The target is the F5/8 type C domain-containing protein of Stentor coeruleus, possibly just one domain of it.

Target sequence: MYLPKKCLAIGNTCVNNYYYQVKSFDVKPWPPDRGKNITIDMGGVFHQSVTVADIGIGQSINNQSWKYSTVTVNQAFSNGESHTFSTAIPAGSDPGSYYIQYSLKGLSDIFIACWSFEYQLS

Starting nanobody sequence: QVQLVESGGGLVRTGGSLRLSCAASGSTLRNMIVKWYRQAPGLQREWIATILVNGVTKYASSVEGRFTGSRENEETVYLYLNNLEPEDTAVYYCEVVPIRNFKSYWGQGTQVTVSS

Predicted starting complex, target first:
């Protein structure tokens, strides 16, 4: 059976966890423009009452060492609550392969959610 | 402090196969990106493979099609080396990158020697 390979523009979950079920993951603009920002929108539903302390953003360029930054959230969410996390980051200014990890981190250094995606800049 | 142990190196003839292992002492690799490198004497360390947490694996062009990375359990990540050639002779290292903070840890390496 032959199926054409499709470029995975929106990515995949990076952990199995039970805190936040990702329902949507959108990156705009797509494909990213070199030297411009992208906006990441991750929507989902909490399955536990939990506080999100930070959004963690990991970036690897051309299979180099990861860079890591955080965005403070410090917000409590209830079991059953839906919420969309939205973060703007630079897409990058150098040509190459980009791999991004977008995660929600709890107060006790727990992973609440993790999503990764990749793109090319030319 | 995470301590890594690579194992599975050895001496093989051209065309042979080996299975390398990367294991963390007293911990799991469940939430850790595992990267493999090699270093021949006098050369810079060369990236050869990345095994992501979800099992997706990426390879350097020099080894693609011959080497396969695999997460077979939560304690150990493997690198299968097939169709080995003398130029594959090197010390092979794993680097472990926890996805919670991206502070990497390195093993001490395992020697692979491929004879003619």
């Amino acid at each position: 059976m032959y199926l054409p390979k499709k470029c995975l523009a929106i990515g995949n979950t990076c952990v199995n966890n039970y805190y936040y079920q990702v329902k949507s993951f959108d990156v705009k603009p797509w494909p990213p423009d070199r030297g411009k920002n992208i906006t990441i929108d991750m929507g989902g539903v909490f399955h536990q009452s939990v506080t999100v302390a930070d959004i963690g953003i990991g970036q690897s360029i051309n299979n180099q060492s990861w860079k890591y930054s955080t965005v403070t959230v410090n917000q409590a969410f209830s079991n059953g609550e839906s919420h969309t996390f939205s973060t703007a980051i630079p897409a990058g200014s150098d040509p190459g392969s980009y791999y991004i990890q977008y995660s929600l981190k709890g107060l006790s250094d727990i992973f609440i959610a993790c999503w990764s995606f990749e793109y090319q800049l030319s | 402090q995470v301590q890594l142990v690579e194992s599975g190196g050895g001496l093989v003839r051209t065309g042979g196969s080996l299975r390398l292992s990367c294991a963390a002492s007293g911990s799991t690799l469940r939430n850790m990106i595992v990267k493999w490198y090699r270093q021949a004497p006098g050369l810079q360390r060369e990236w050869i493979a990345t095994i992501l947490v979800n099992g997706v694996t990426k390879y350097a062009s020099s080894v693609e099609g011959r080497f396969t990375g695999s997460r077979e359990n939560e304690e150990t990540v493997y690198l299968y080396l097939n169709n080995l050639e003398p130029e594959d002779t090197a010390v092979y290292y794993c680097e472990v990158v926890p996805i919670r903070n991206f502070k990497s840890y390195w093993g001490q390496g395992t020697q692979v020697t491929v004879s003619s």

All structures and outcomes here come from computation, not from experiment.

The first design changes the binder's leucine 52 to asparagine, in CDR2, and is predicted to bind more weakly than the starting nanobody. Leu52 rests against the target's Tyr99, whereas the asparagine cannot be placed with confidence. A polar amide is probably a poorer partner for that aromatic ring than a branched hydrocarbon.

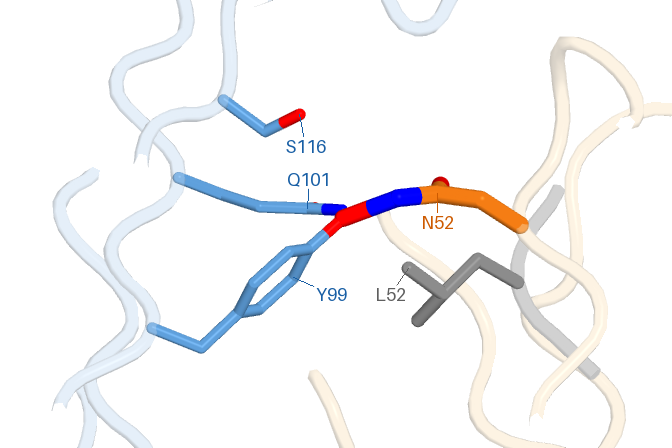
Leucine 52 to asparagine, with the old side chain in gray, the new one in orange, and target residues Tyr99, Gln101 and Ser116 in blue. Dashes in these pictures mark polar contacts in a single prediction; a bond that most other predictions lack is treated as absent in the text.

Leucine 52 to valine, together with phenylalanine 102 to valine in CDR3, comes out behind in the prediction. The binder's Phe102 lies against target residues Gly58, Trp66, Tyr68 and Gln101. Both valines are hydrophobic but may be too short to preserve the old contacts. Their positions are uncertain, and their effects cannot be separated.

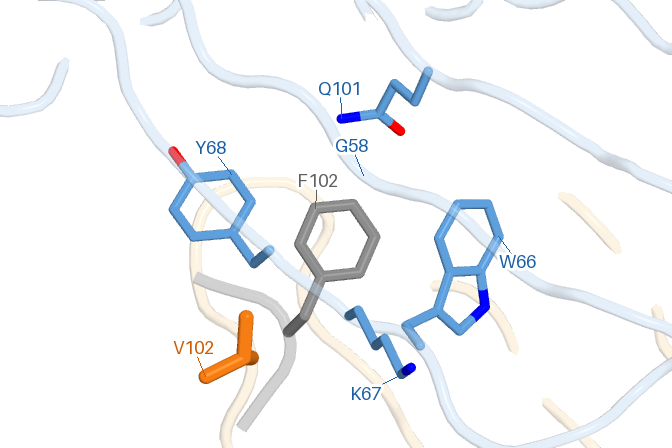
Phenylalanine 102 to valine, overlaid on the earlier pose, with target Gly58, Trp66, Tyr68 and Gln101.

With asparagine 31 to glycine, in CDR1, predicted affinity decreases. Asn31 only grazes the target's Val15 and the variant has no reliable geometry, so the contacts do not explain the loss. Glycine may make the loop too flexible.

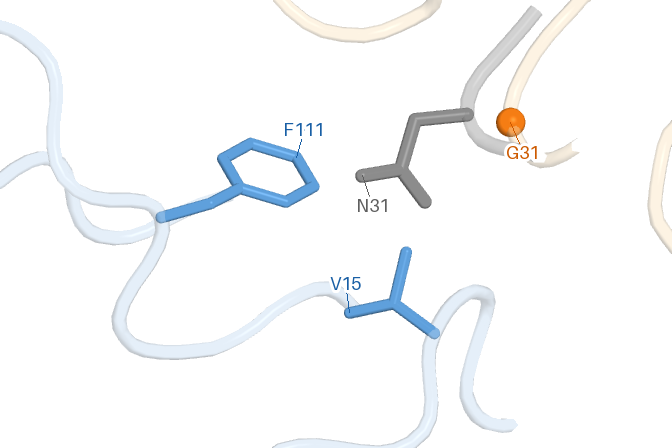
Asparagine 31 to glycine, shown with target Val15 and Phe111.

Combining leucine 52 to glutamate with asparagine 54 to serine, both in CDR2, weakens predicted binding. Asn54 merely brushes the target's Asn12 and Thr13, and neither new residue is placed reliably. Replacing the hydrophobic partner of target Tyr99 with a charged group is a plausible cost, though the serine may contribute.

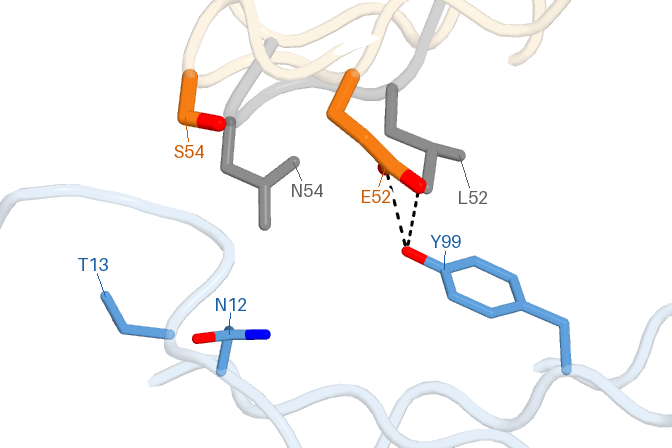
Leucine 52 to glutamate and asparagine 54 to serine, with target Asn12, Thr13 and Tyr99.

In CDR3, asparagine 101 to leucine comes out behind the starting design in the prediction. Asn101 makes only marginal contact with the target's Tyr68. Leucine can suit an aromatic neighbor, but its position here is unresolved, and the cause of the loss is unclear.

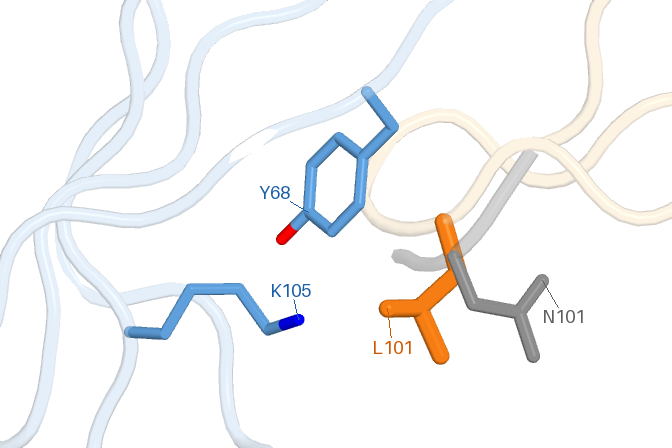
Asparagine 101 to leucine, superimposed on the earlier pose, with target Tyr68 and Lys105.

The next design pairs asparagine 31 to serine with leucine 52 to glycine, and predicted affinity falls. No dependable pose emerges, but glycine has no side chain to offer the target's Tyr99. Every design that replaces Leu52 has lost ground, which suggests that this contact matters, although only the asparagine mutation tests it alone.

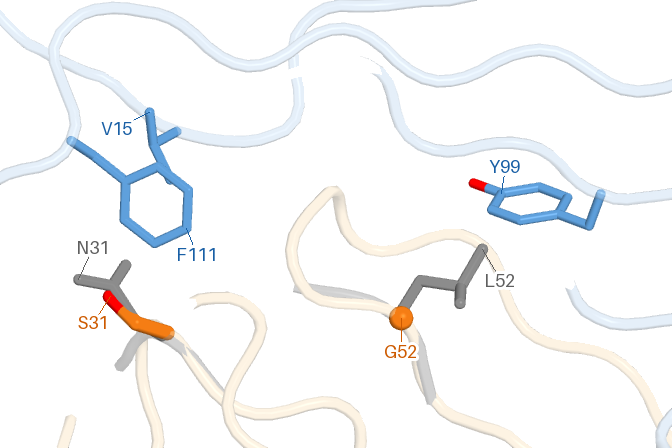
Asparagine 31 to serine and leucine 52 to glycine, overlaid on the earlier pose, with target Val15, Tyr99 and Phe111.

Mutating isoleucine 99 to serine, in CDR3, gives a design predicted to bind more weakly. Ile99 presses against the target's Gln101 and Phe111, and its backbone hydrogen-bonds to that glutamine. Where the serine sits is uncertain, but so small and polar a side chain probably gives up useful nonpolar contact.

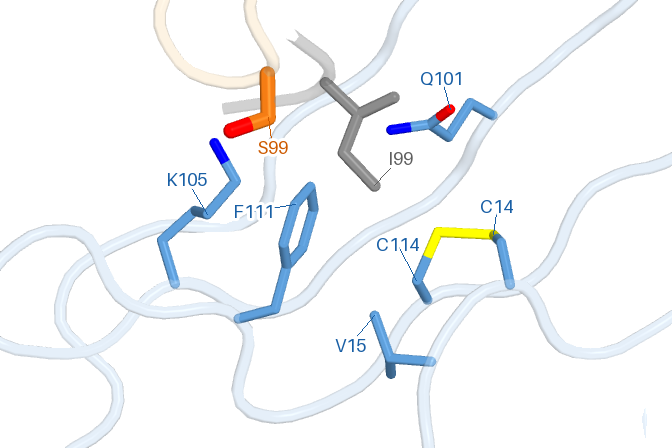
Isoleucine 99 to serine, among target residues including Val15, Gln101 and Phe111.

With lysine 35 to arginine, in CDR1, predicted affinity increases greatly. Lys35 hydrogen-bonds to the backbone of the target's Asn63. Arg35 keeps that bond, adds bonds to target Ser60 and the Gln64 backbone, and lies against Asn63 and Trp66. Both side chains are positive, so the gain likely comes from shape: arginine's flat guanidinium group donates hydrogen bonds in several directions and offers a broad surface for packing. This design becomes the running best.

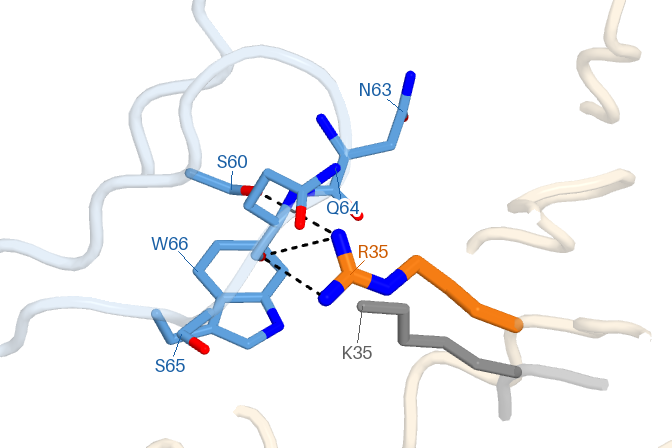
Lysine 35 to arginine, with target Ser60, Asn63, Gln64 and Trp66.

On the Arg35 background, phenylalanine 102 to threonine comes out far behind in the prediction. The threonine has no well-defined placement. Because this mutation is made alone, it points to the binder's ring as important, probably for filling the space by target Gly58 and the aromatic Trp66 and Tyr68.

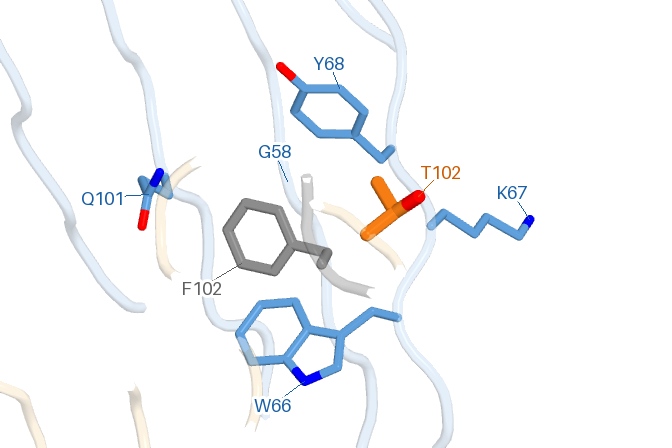
Phenylalanine 102 to threonine, laid over the earlier pose, with target Gly58, Trp66, Tyr68 and Gln101.

A design with valine 56 to arginine in CDR2 and valine 97 to threonine in CDR3 is predicted to bind much more tightly than the running best. Val56 has no consistent partner, whereas Arg56 reaches the target's Asn12 and forms a salt bridge with its Glu118. Thr97, similar in shape to valine, keeps the contact with target Trp66 and adds a hydrogen bond to it. Elsewhere, the binder's Arg100 loses its salt bridge to target Asp109. Either mutation or both could account for the gain, and both are carried forward with Arg35.

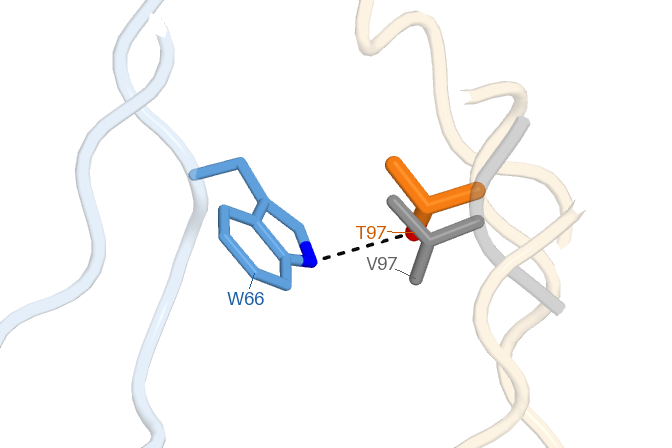
Valine 97 to threonine, beside target Trp66.

Asparagine 101 to tryptophan plus phenylalanine 102 to leucine lowers predicted affinity sharply. The model leaves both placements in doubt. Leucine may not match the ring's fit against the target's Trp66 and Tyr68, and the bulky new tryptophan may be hard to accommodate.

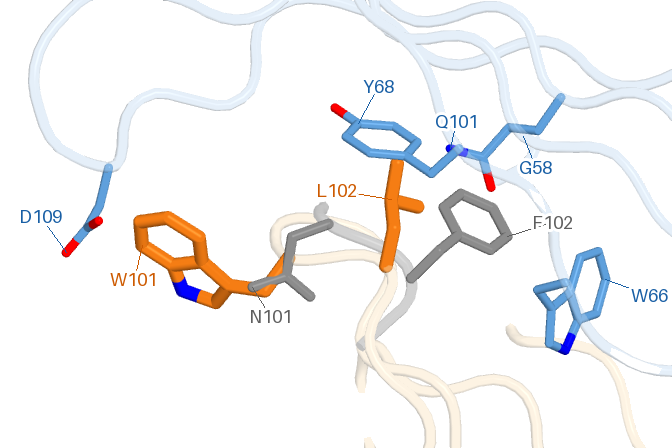
Asparagine 101 to tryptophan and phenylalanine 102 to leucine, overlaid on the earlier pose, with target Trp66, Tyr68, Gln101 and Asp109.

At the same positions, asparagine 101 to aspartate with phenylalanine 102 to serine falls far behind in the prediction. There is no trustworthy structure for either residue. Losing the ring is a likely cause, given the result with threonine alone, but the new negative charge could also play a part.

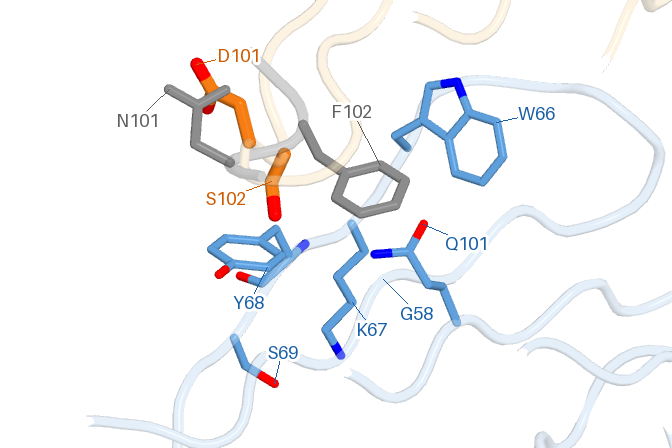
Asparagine 101 to aspartate and phenylalanine 102 to serine, superimposed on the earlier pose, with target Gly58, Trp66, Tyr68 and Gln101.

Changing threonine 97 to tyrosine yields a design predicted to bind much more weakly. Thr97 both touches and hydrogen-bonds to the target's Trp66, while the tyrosine cannot be located with confidence. It retains a hydroxyl, but its ring is probably too large for a site that accepts valine and threonine.

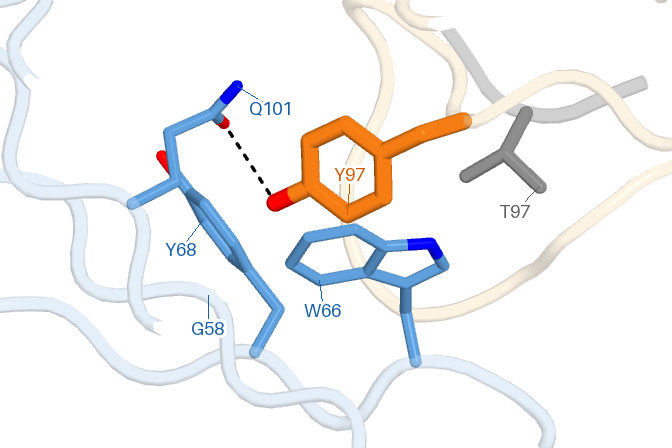
Threonine 97 to tyrosine, with target Gly58, Trp66, Tyr68 and Gln101.

When isoleucine 99 to threonine is combined with arginine 100 to lysine, predicted affinity decreases steeply. Thr99 contacts the target's Gln101 and Phe111 but lacks the backbone hydrogen bond to Gln101. Lys100 keeps the bonds from its own backbone to target Tyr68 and Lys105 and forms a salt bridge with Asp109. However, it loses arginine's hydrogen bonds to the target backbone at Ser108, Asp109 and Ile110. The lost bonds may outweigh the salt bridge, though neither mutation can be singled out.

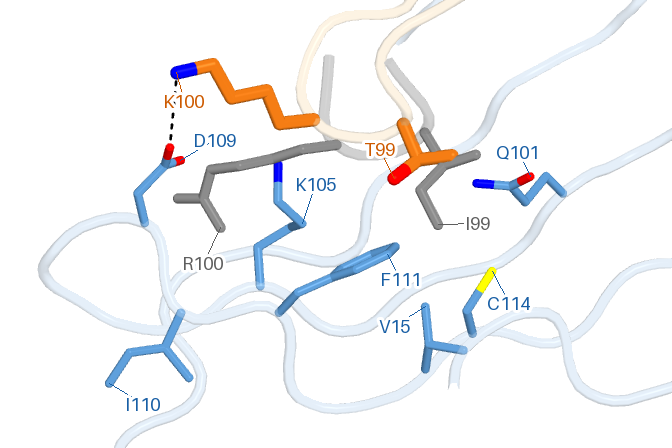
Isoleucine 99 to threonine and arginine 100 to lysine, with target Gln101, Lys105, Asp109, Ile110 and Phe111.

Asparagine 54 to methionine, in CDR2, comes out ahead in the prediction. In the running best, Asn54 only skims the target's Thr13 and Cys14, while Met54 settles against Cys14 and Val15. Its longer, flexible, nonpolar side chain seems to suit this hydrophobic patch. Met54 joins the running best.

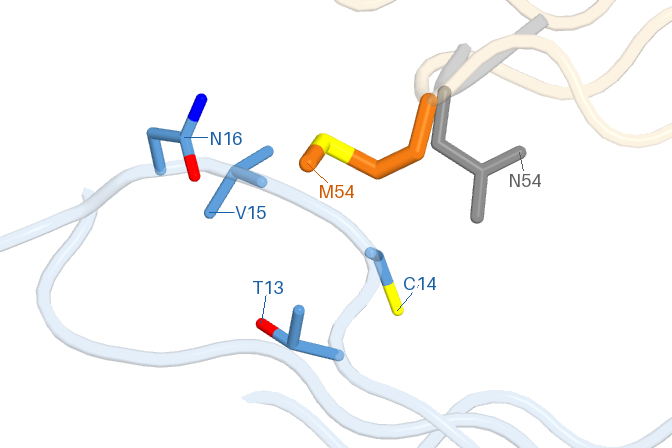
Asparagine 54 to methionine, with target Thr13, Cys14, Val15 and Asn16.

Asparagine 31 to phenylalanine in CDR1, with serine 104 to lysine in CDR3, makes predicted binding much weaker. Phe31 turns a glancing contact with target Val15 into a firmer one. Position 104 trades a faint contact with target Trp66 for one with Ser65. Meanwhile, the binder's Arg35 loses its hydrogen bond to the target's Asn63 backbone. That disturbance may contribute, but the contacts do not clearly explain so large a loss.

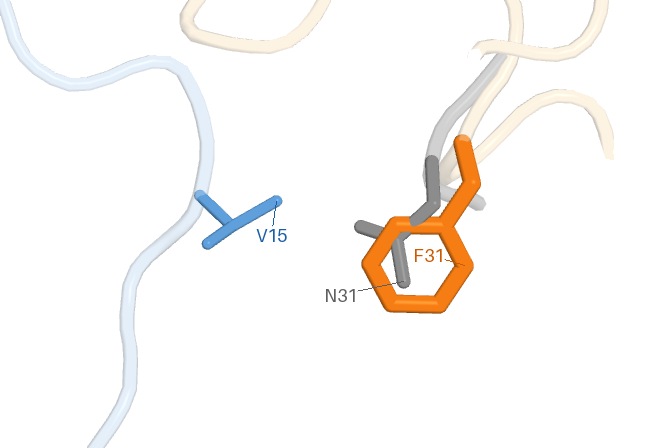
Asparagine 31 to phenylalanine, beside target Val15.

Arginine 35 to methionine leaves the design far behind the running best in the prediction. Met35 still lies against the target's Asn63 and Trp66, but the hydrogen bonds to Ser60 and the backbone of Asn63 and Gln64 disappear. A new hydrogen bond from binder Lys58 to target Asn63 and a restored salt bridge from binder Arg100 to target Asp109 do not compensate. Taken with the lysine result, this suggests that position 35 needs arginine's hydrogen-bond network, and that neither charge nor packing alone is enough.

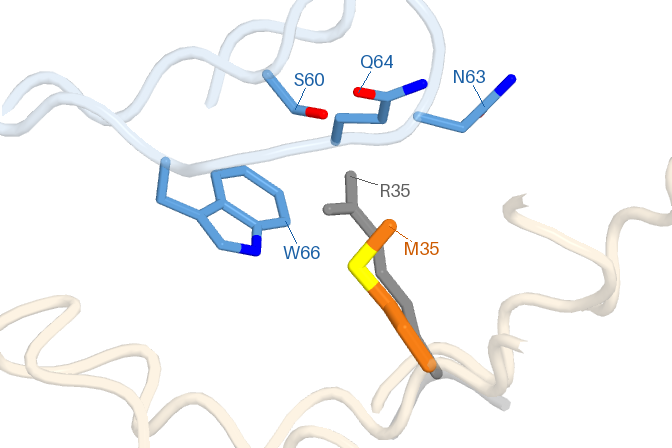
Arginine 35 to methionine, with target Ser60, Asn63, Gln64 and Trp66.

The best design overall carries lysine 35 to arginine, asparagine 54 to methionine, valine 56 to arginine and valine 97 to threonine. It is predicted to bind much more tightly than the starting nanobody, and its interface is modelled with confidence.

Final sequence: QVQLVESGGGLVRTGGSLRLSCAASGSTLRNMIVRWYRQAPGLQREWIATILVMGRTKYASSVEGRFTGSRENEETVYLYLNNLEPEDTAVYYCEVTPIRNFKSYWGQGTQVTVSS

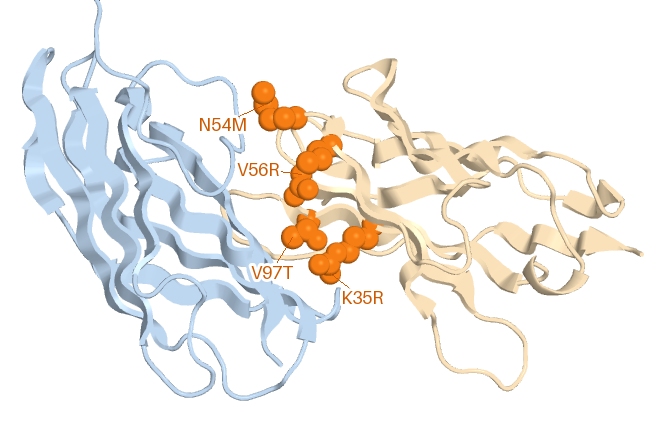
The final complex, with the target in pale blue, the binder in pale orange and the side chains that differ from the start as orange spheres.

The predictions favor a binder that surrounds the target's Trp66 and hydrogen-bonds to the neighboring loop. On the binder, this means arginine at 35, phenylalanine at 102 and a compact residue such as threonine at 97. Ile33 adds contact with target Trp66, while framework residues Tyr37 and Trp47 engage target Asn63. In CDR3, the favored designs also keep Ile99 against target Phe111 and Arg100 bonded to the target backbone at Ile110.

In CDR2, the predictions favor hydrophobic side chains, with leucine at 52 for target Tyr99 and methionine at 54 for target Cys14 and Val15. The binder's Arg56 and Lys58 offer positive charge to target Glu118, although Arg56 is tested only together with Thr97. The predictions argue against small or polar replacements at 52, 99 and 102, a bulky ring at 97, and giving up the hydrogen bonds at 35. They also favor leaving the binder's Asn31 and Asn101 alone: although these residues make little contact, every design that changes them comes out behind.